# Minibinder design against a putative PIN domain protein from Nitrososphaerota

Target sequence: MASYYYDSYTIIEFLDKNQKYKEYFTEHRGILTALNLMEVSYSLQKHFGFRSTAEHLEPFLPYVVTFDLSDIDAAMKLRLALEKNKKLNISYVDALGYHLAKKHNVLFLTGDRHFKGLDNVEFVK

Starting binder, 90 residues: MSGLSEEELDRKLDEIFSGMRKIVEEVGDEEIKKLLRESLDYHKEKLEEITDLEEKKERAEELINTAINHAKKEDPEAGREFEKLVKEIL

The predicted pose of the binder on its target:
């Protein structure tokens, strides 16, 4: 019974104990992809000095969802539409996450102001 | 940090991050020095985005501890100097 798709930023902030994000991970459930975990691992190593990140990411593995080529096409079509119609240039991983959030009928949880005001978004910052 | 005004908090945070940056500039390994500069900038920018005073106090404590721990992992002497600096200011 997931309520959110966790973008990489919100995961990093939660792991760094930002209380604003605590309830979204403790009182609710979410989904993500391995690409989000890849981004989180990079940030933990680069900015937090972790030499190994597996133990911090392991709790998220049960909530990882897969995606197929149709998801990729839909996400990139969405990204192109946002660029054209809203002049937004969001990352590939965020576009995939936003698409998957809609597909799974969950809210896209993000701190990225580019998403503020878009439908199906829980903006927290 | 309890009881600090916004002006007092901002002044203390400026002292802390400026002092941490000075400590980083004395790190001998150029790759570690670059890494710690970028990490401090990353955490400082996160803190500067916070407008609510009580949230900023809480988050500052967390981000300062994160910076100390990261420095300890990369350069233990810098990490100890970070700790000493923070104790002197707070």
């Amino acid at each position: 019974m997931a309520s959110y798709y966790y973008d990489s930023y919100t995961i990093i902030e939660f792991l760094d104990k930002n209380q604003k994000y605590k309830e979204y991970f403790t009182e609710h459930r979410g989904i993500l992809t391995a690409l989000n975990l890849m981004e989180v691992s990079y940030s933990l190593q680069k900015h937090f000095g972790f030499r190994s990140t597996a133990e911090h990411l392991e709790p998220f593995l049960p909530y990882v969802v897969t995606f197929d080529l149709s998801d990729i096409d839909a996400a990139m079509k969405l990204r192109l539409a946002l660029e054209k119609n809203k002049k937004l240039n969001i990352s590939y991983v965020d576009a995939l996450g936003y698409h998957l959030a809609k597909k799974h009928n969950v809210l896209f949880l993000t701190g990225d102001r580019h998403f503020k005001g878009l439908d199906n978004v829980e903006f927290v910052k | 940090m309890s009881g600090l005004s916004e002006e007092e908090l901002d002044r203390k945070l400026d002292e802390i991050f400026s002092g941490m940056r000075k400590i980083v500039e004395e790190v001998g390994d150029e790759e570690i020095k670059k890494l710690l500069r970028e990490s401090l900038d990353y955490h400082k920018e996160k803190l500067e985005e916070i407008t609510d005073l009580e949230e900023k106090k809480e988050r500052a404590e967390e981000l300062i501890n994160t910076a100390i721990n990261h420095a300890k992992k990369e350069d233990p002497e810098a990490g100890r100097e970070f700790e000493k600096l923070v104790k002197e200011i707070l």

The site on the target comprises helical residues Y9, I12, E13, D16, Q19, S43, Q45, K46, H47 and F48, with K17, N18, G49 and R51 in loops. The binder meets it with helices 2 and 3. Every structure and binding outcome here is a computational prediction, not a measurement.

Each variant is made from, and compared with, the working design, meaning the best so far. Edits are always in the binder.

## 1. E49Q and R59H

Changing E to Q at position 49 and R to H at position 59 is predicted to weaken binding. The edits remove charges that paired binder E49 (helix 2) with target K125 and binder R59 (helix 3) with target E13 and D16. The variant cannot be placed reliably and is dropped.

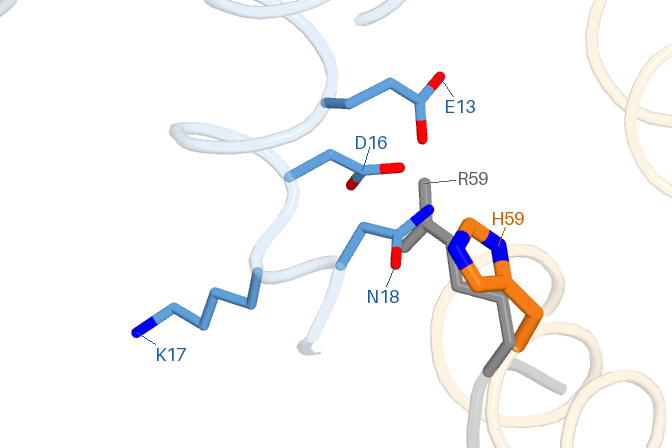
R59H near target E13, D16, K17 and N18, with the old side chain gray, the new one orange and target residues blue. Only one of the repeated predictions is pictured each time, with dashes for its possible hydrogen bonds; the text follows the consensus of the predictions, so the two can differ.

## 2. L35W and H70V

L to W at position 35 with H to V at position 70 likely gives a poorer binder. In helix 2, L35 rested against target K46. In helix 3, H70 lay against target H47, F48 and G49, making backbone hydrogen bonds that valine's side chain cannot. The new binding mode is uncertain, and neither edit is kept.

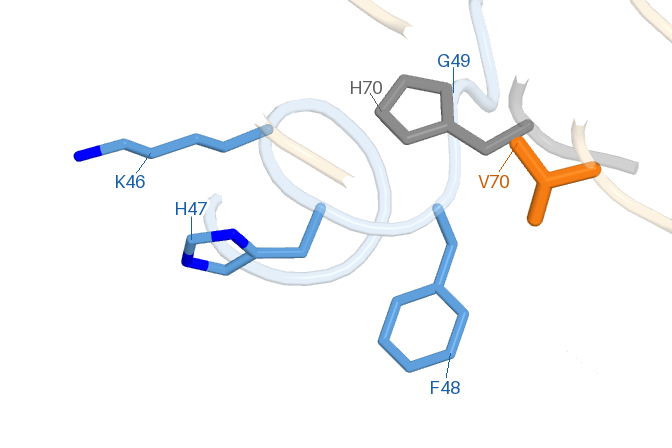
H70V beside target K46, H47, F48 and G49.

## 3. R59K and H70E

With R to K at position 59 and H to E at position 70, modeling suggests the binder loses affinity. Lysine preserves the charge facing target E13 and D16, while glutamate replaces the ring against target F48 with an acid. No dependable arrangement emerges to separate their effects, and both are discarded.

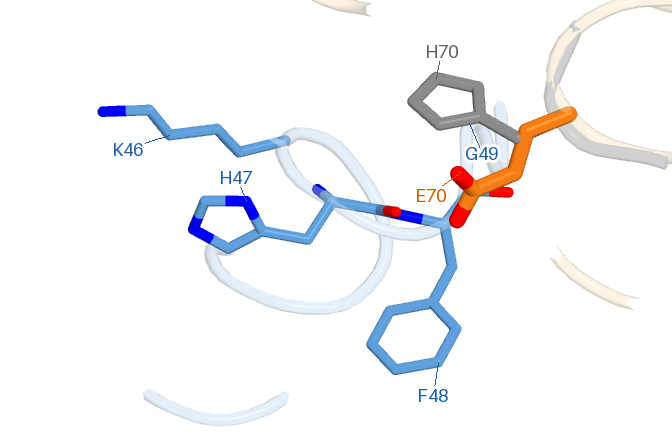
H70E laid onto the earlier design's pose, near target K46, H47, F48 and G49.

## 4. K73Q

K to Q at position 73 leaves predicted binding about as it is. Binder K73, in helix 3, touched target G49 and made a backbone hydrogen bond to target R51. The variant's placement is doubtful, so the tie says little, and the starting binder remains the working design.

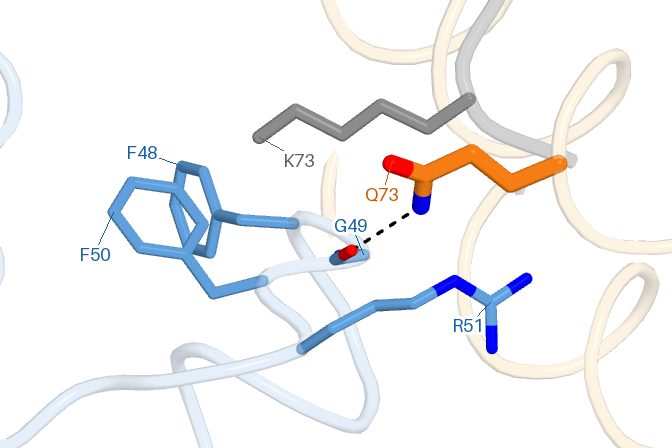
K73Q beside target F48, G49, F50 and R51.

## 5. E38D and Y42R

E to D at position 38 plus Y to R at position 42 likely makes a weaker binder. In helix 2, these edits shorten the acid paired with target K46 and replace the ring against target H47 and F48 with a positive charge. The model settles on no clear complex, and neither edit stays.

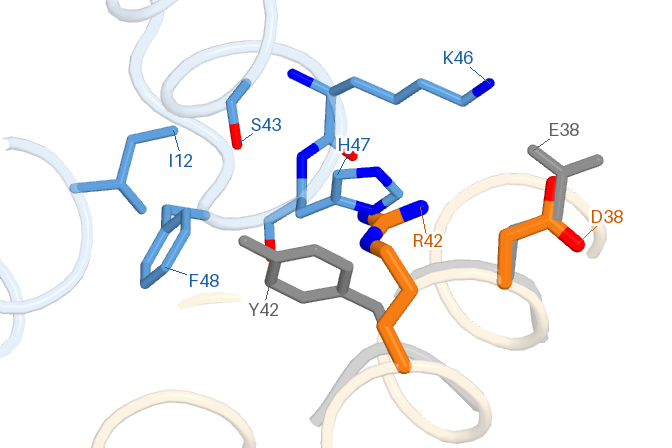
Y42R and E38D laid onto the earlier design's pose, near target I12, S43, K46, H47 and F48.

## 6. H70Y and K73Q

Upon H to Y at position 70 and K to Q at position 73, the binder gains substantially in modeled affinity. Y70 still covers target H47, F48 and G49, but hydrogen-bonds to the backbone of target K46 instead of H47 and G49. Q73 now bonds to the target G49 backbone and leans on R51. Binder L35 loses its contact with target K46, and binder T66 its bond to target D16.

K73Q alone made little difference, which points to the longer tyrosine or to the two edits cooperating. This becomes the working design.

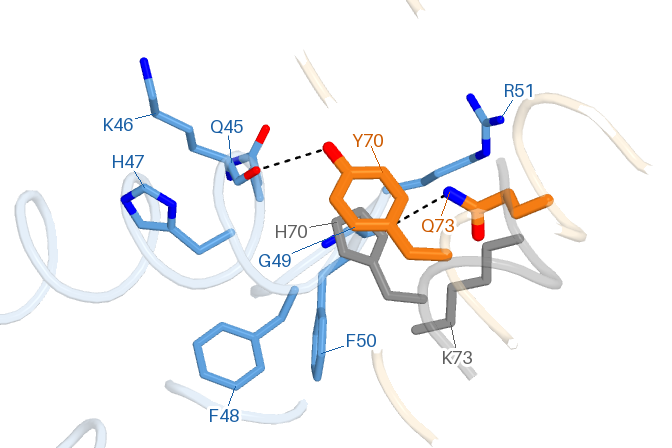
H70Y and K73Q along target residues Q45 to R51.

## 7. L63K

L to K at position 63 is predicted to strengthen binding greatly. The helix 3 leucine only grazed target D16, whereas lysine forms a salt bridge with it, plausibly a better match for an acid. Binder K46 gives up its own bridge to D16 and settles against target E13. Binder E49 and E55 lose bridges to target K125 and K20, and E55 engages target Q19. The edit joins Y70 and Q73 in the working design.

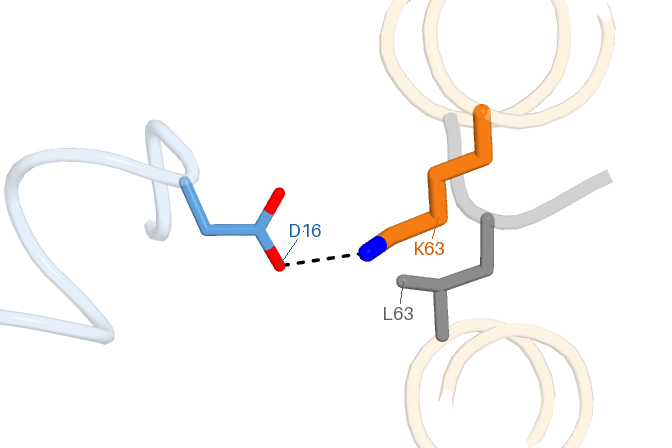
L63K beside target D16.

## 8. R59Q and E62K

R to Q at position 59 with E to K at position 62 likely yields a much poorer binder. Q59 hydrogen-bonds to the backbone of target D16 and K17, but lacks arginine's salt bridge to D16. In helix 3, K62 still touches target K17, though like charges replace a salt bridge. Binder E55 also leaves target Q19. Either edit could be responsible, and both are dropped.

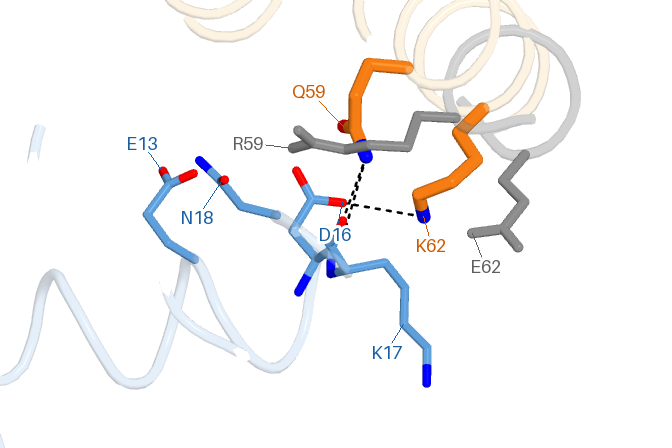
R59Q and E62K near target E13, D16, K17 and N18.

## 9. E38Y

With E to Y at position 38, modeled affinity falls sharply. Tyrosine lies against target K46 but cannot replace glutamate's salt bridge, suggesting that charge matters here. Binder Y70 also loses some contact with that lysine, and binder K46 gains a bond to target Y9 while nearing the like-charged target K125. E38 stays.

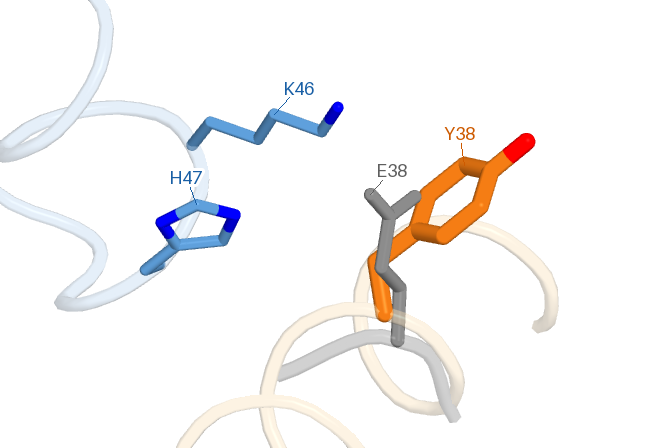
E38Y beside target K46 and H47.

## 10. Y42F and E55Q

Y to F at position 42 and E to Q at position 55 together weaken predicted binding. F42 keeps the contacts with target H47 and F48. Q55, in helix 3, still touches target Q19 but loses glutamate's hydrogen bond to its backbone. That is the visible loss, though neither edit is tested alone. The working design is unchanged.

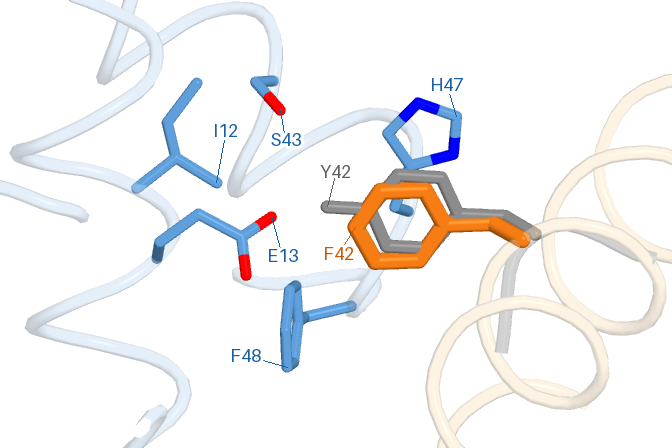
Y42F near target I12, E13, S43, H47 and F48.

## 11. Y42S

Y to S at position 42 is likely a poorer binder than the working design. Serine touches target H47 but no longer reaches F48. The lost ring contact apparently outweighs new links from binder R59 to target E13 and from binder Q73 to target R51. Y42 is retained.

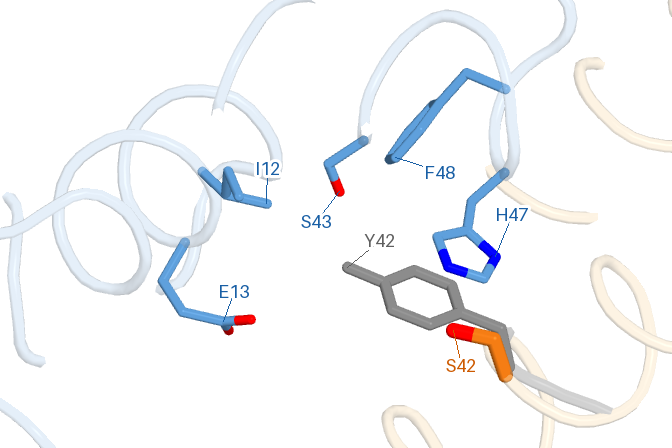
Y42S near target I12, E13, S43, H47 and F48.

## 12. R59V

Modeling suggests that R to V at position 59 costs affinity. Arginine gave target D16 both a salt bridge and a backbone hydrogen bond while lying along K17 and N18. Valine merely brushes K17, probably lacking both the reach and the charge, and is not adopted.

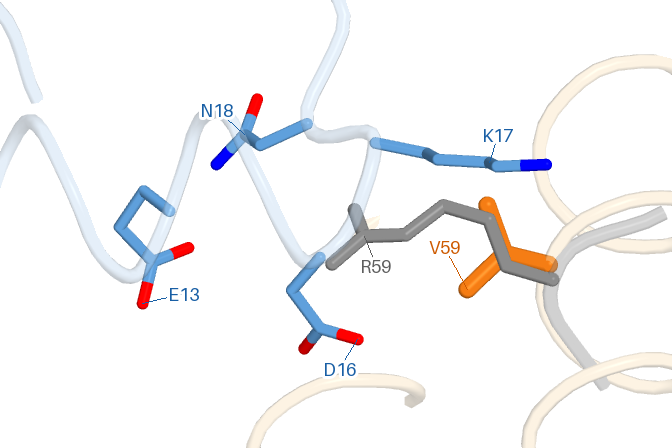
R59V near target E13, D16, K17 and N18.

## 13. R59Y

R to Y at position 59 is expected to weaken binding greatly. Tyrosine touches and hydrogen-bonds to target D16, but forms no salt bridge. Binder E55, E62 and Y70 also lose contacts with target Q19, K17 and K46, respectively, so the ring may unsettle the wider interface. R59 stays.

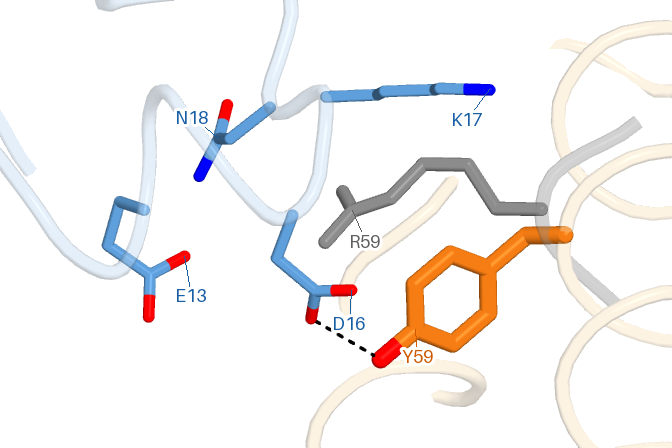
R59Y near target E13, D16, K17 and N18.

## 14. E55S

E to S at position 55 likely makes a weaker binder. Glutamate touched target Q19 and bonded to its backbone, while serine, presumably too short, holds no lasting contact. Some contacts shift elsewhere, including a new bridge from binder R59 to target E13, but E55 is retained.

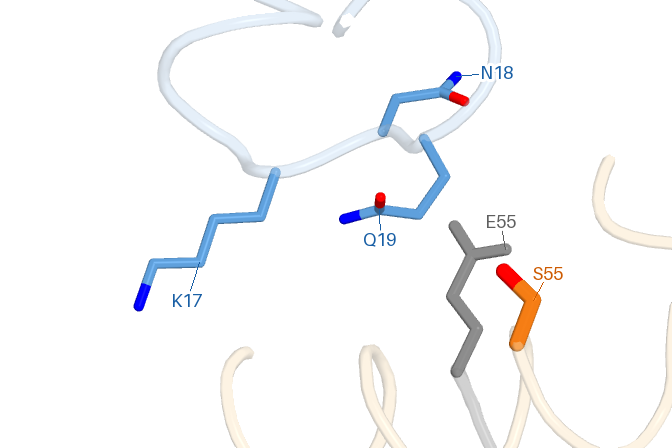
E55S near target K17, N18 and Q19.

## 15. K46A and R59Y

With K to A at position 46 and R to Y at position 59, the binder loses much of its modeled affinity. Binder K46 (helix 2) and R59 formed salt bridges with target E13 and D16, and the variant has no trustworthy placement. R59Y is already costly alone, so alanine's share is unknown. Neither is kept.

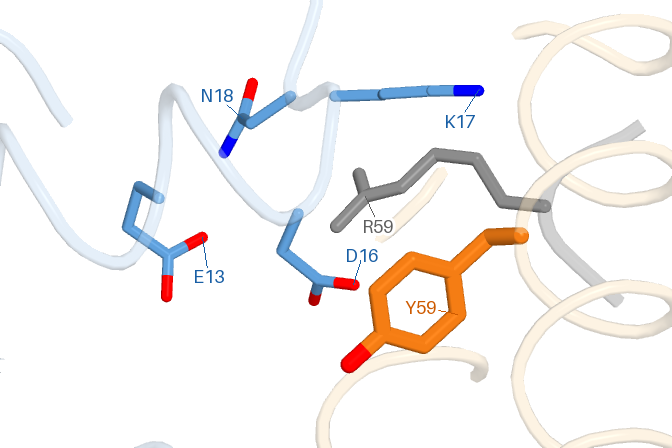
R59Y laid onto the earlier design's pose, near target E13, D16, K17 and N18.

## 16. Y70D

Y to D at position 70 severely weakens predicted binding. Tyrosine spanned target K46 through G49, and a short acid probably cannot cover this surface or donate the same backbone hydrogen bond. The complex becomes uncertain, and Y70 stays.

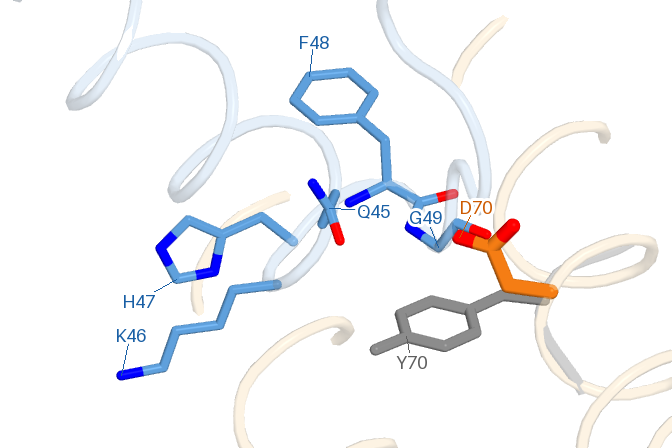
Y70D laid onto the earlier design's pose, near target residues Q45 to G49.

## 17. E54R and Q73W

E to R at position 54 with Q to W at position 73 likely gives a far poorer binder. Position 54, in helix 3, has no persistent target contact either way. W73 still leans on target R51 but loses the bond to the G49 backbone, and binder K46 nears the like-charged target K125. These contacts do not establish which edit is responsible, and both are dropped.

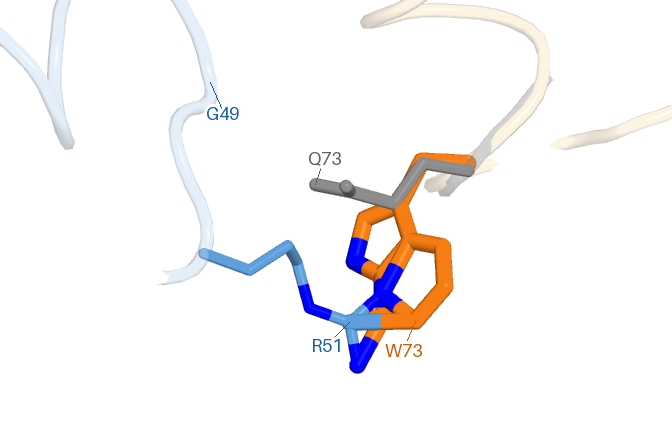
Q73W beside target G49 and R51.

## The best design

Variant 7, carrying L63K, H70Y and K73Q, is best overall, with a confidently modeled interface and far stronger predicted binding than the start.

Final sequence: MSGLSEEELDRKLDEIFSGMRKIVEEVGDEEIKKLLRESLDYHKEKLEEITDLEEKKERAEEKINTAINYAKQEDPEAGREFEKLVKEIL

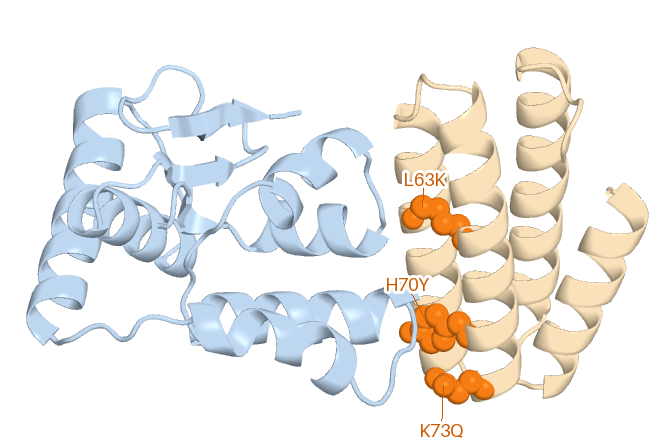
The final complex, with the target pale blue, the binder pale orange and side chains that differ from the start as orange spheres.

## What this target wants

The predictions favor positive side chains facing the target's acids: binder R59 and K63 at D16, with binder K46 at E13. They also favor an acid at binder position 38 for target K46. Binder E62 and E74 pair similarly with target K17 and R51, though their individual value is untested.

Around target H47 and F48, the models prefer tyrosines at binder positions 42 and 70. Backbone hydrogen bonds complete the interface, from binder S39 and H43 to target H47, binder Y70 to target K46, binder Q73 to target G49 and binder E55 to target Q19.

The predictions argue against shrinking binder positions 42 or 55, putting an acid at 70, or trading the charges at 38 and 59 for neutral side chains, especially tyrosine.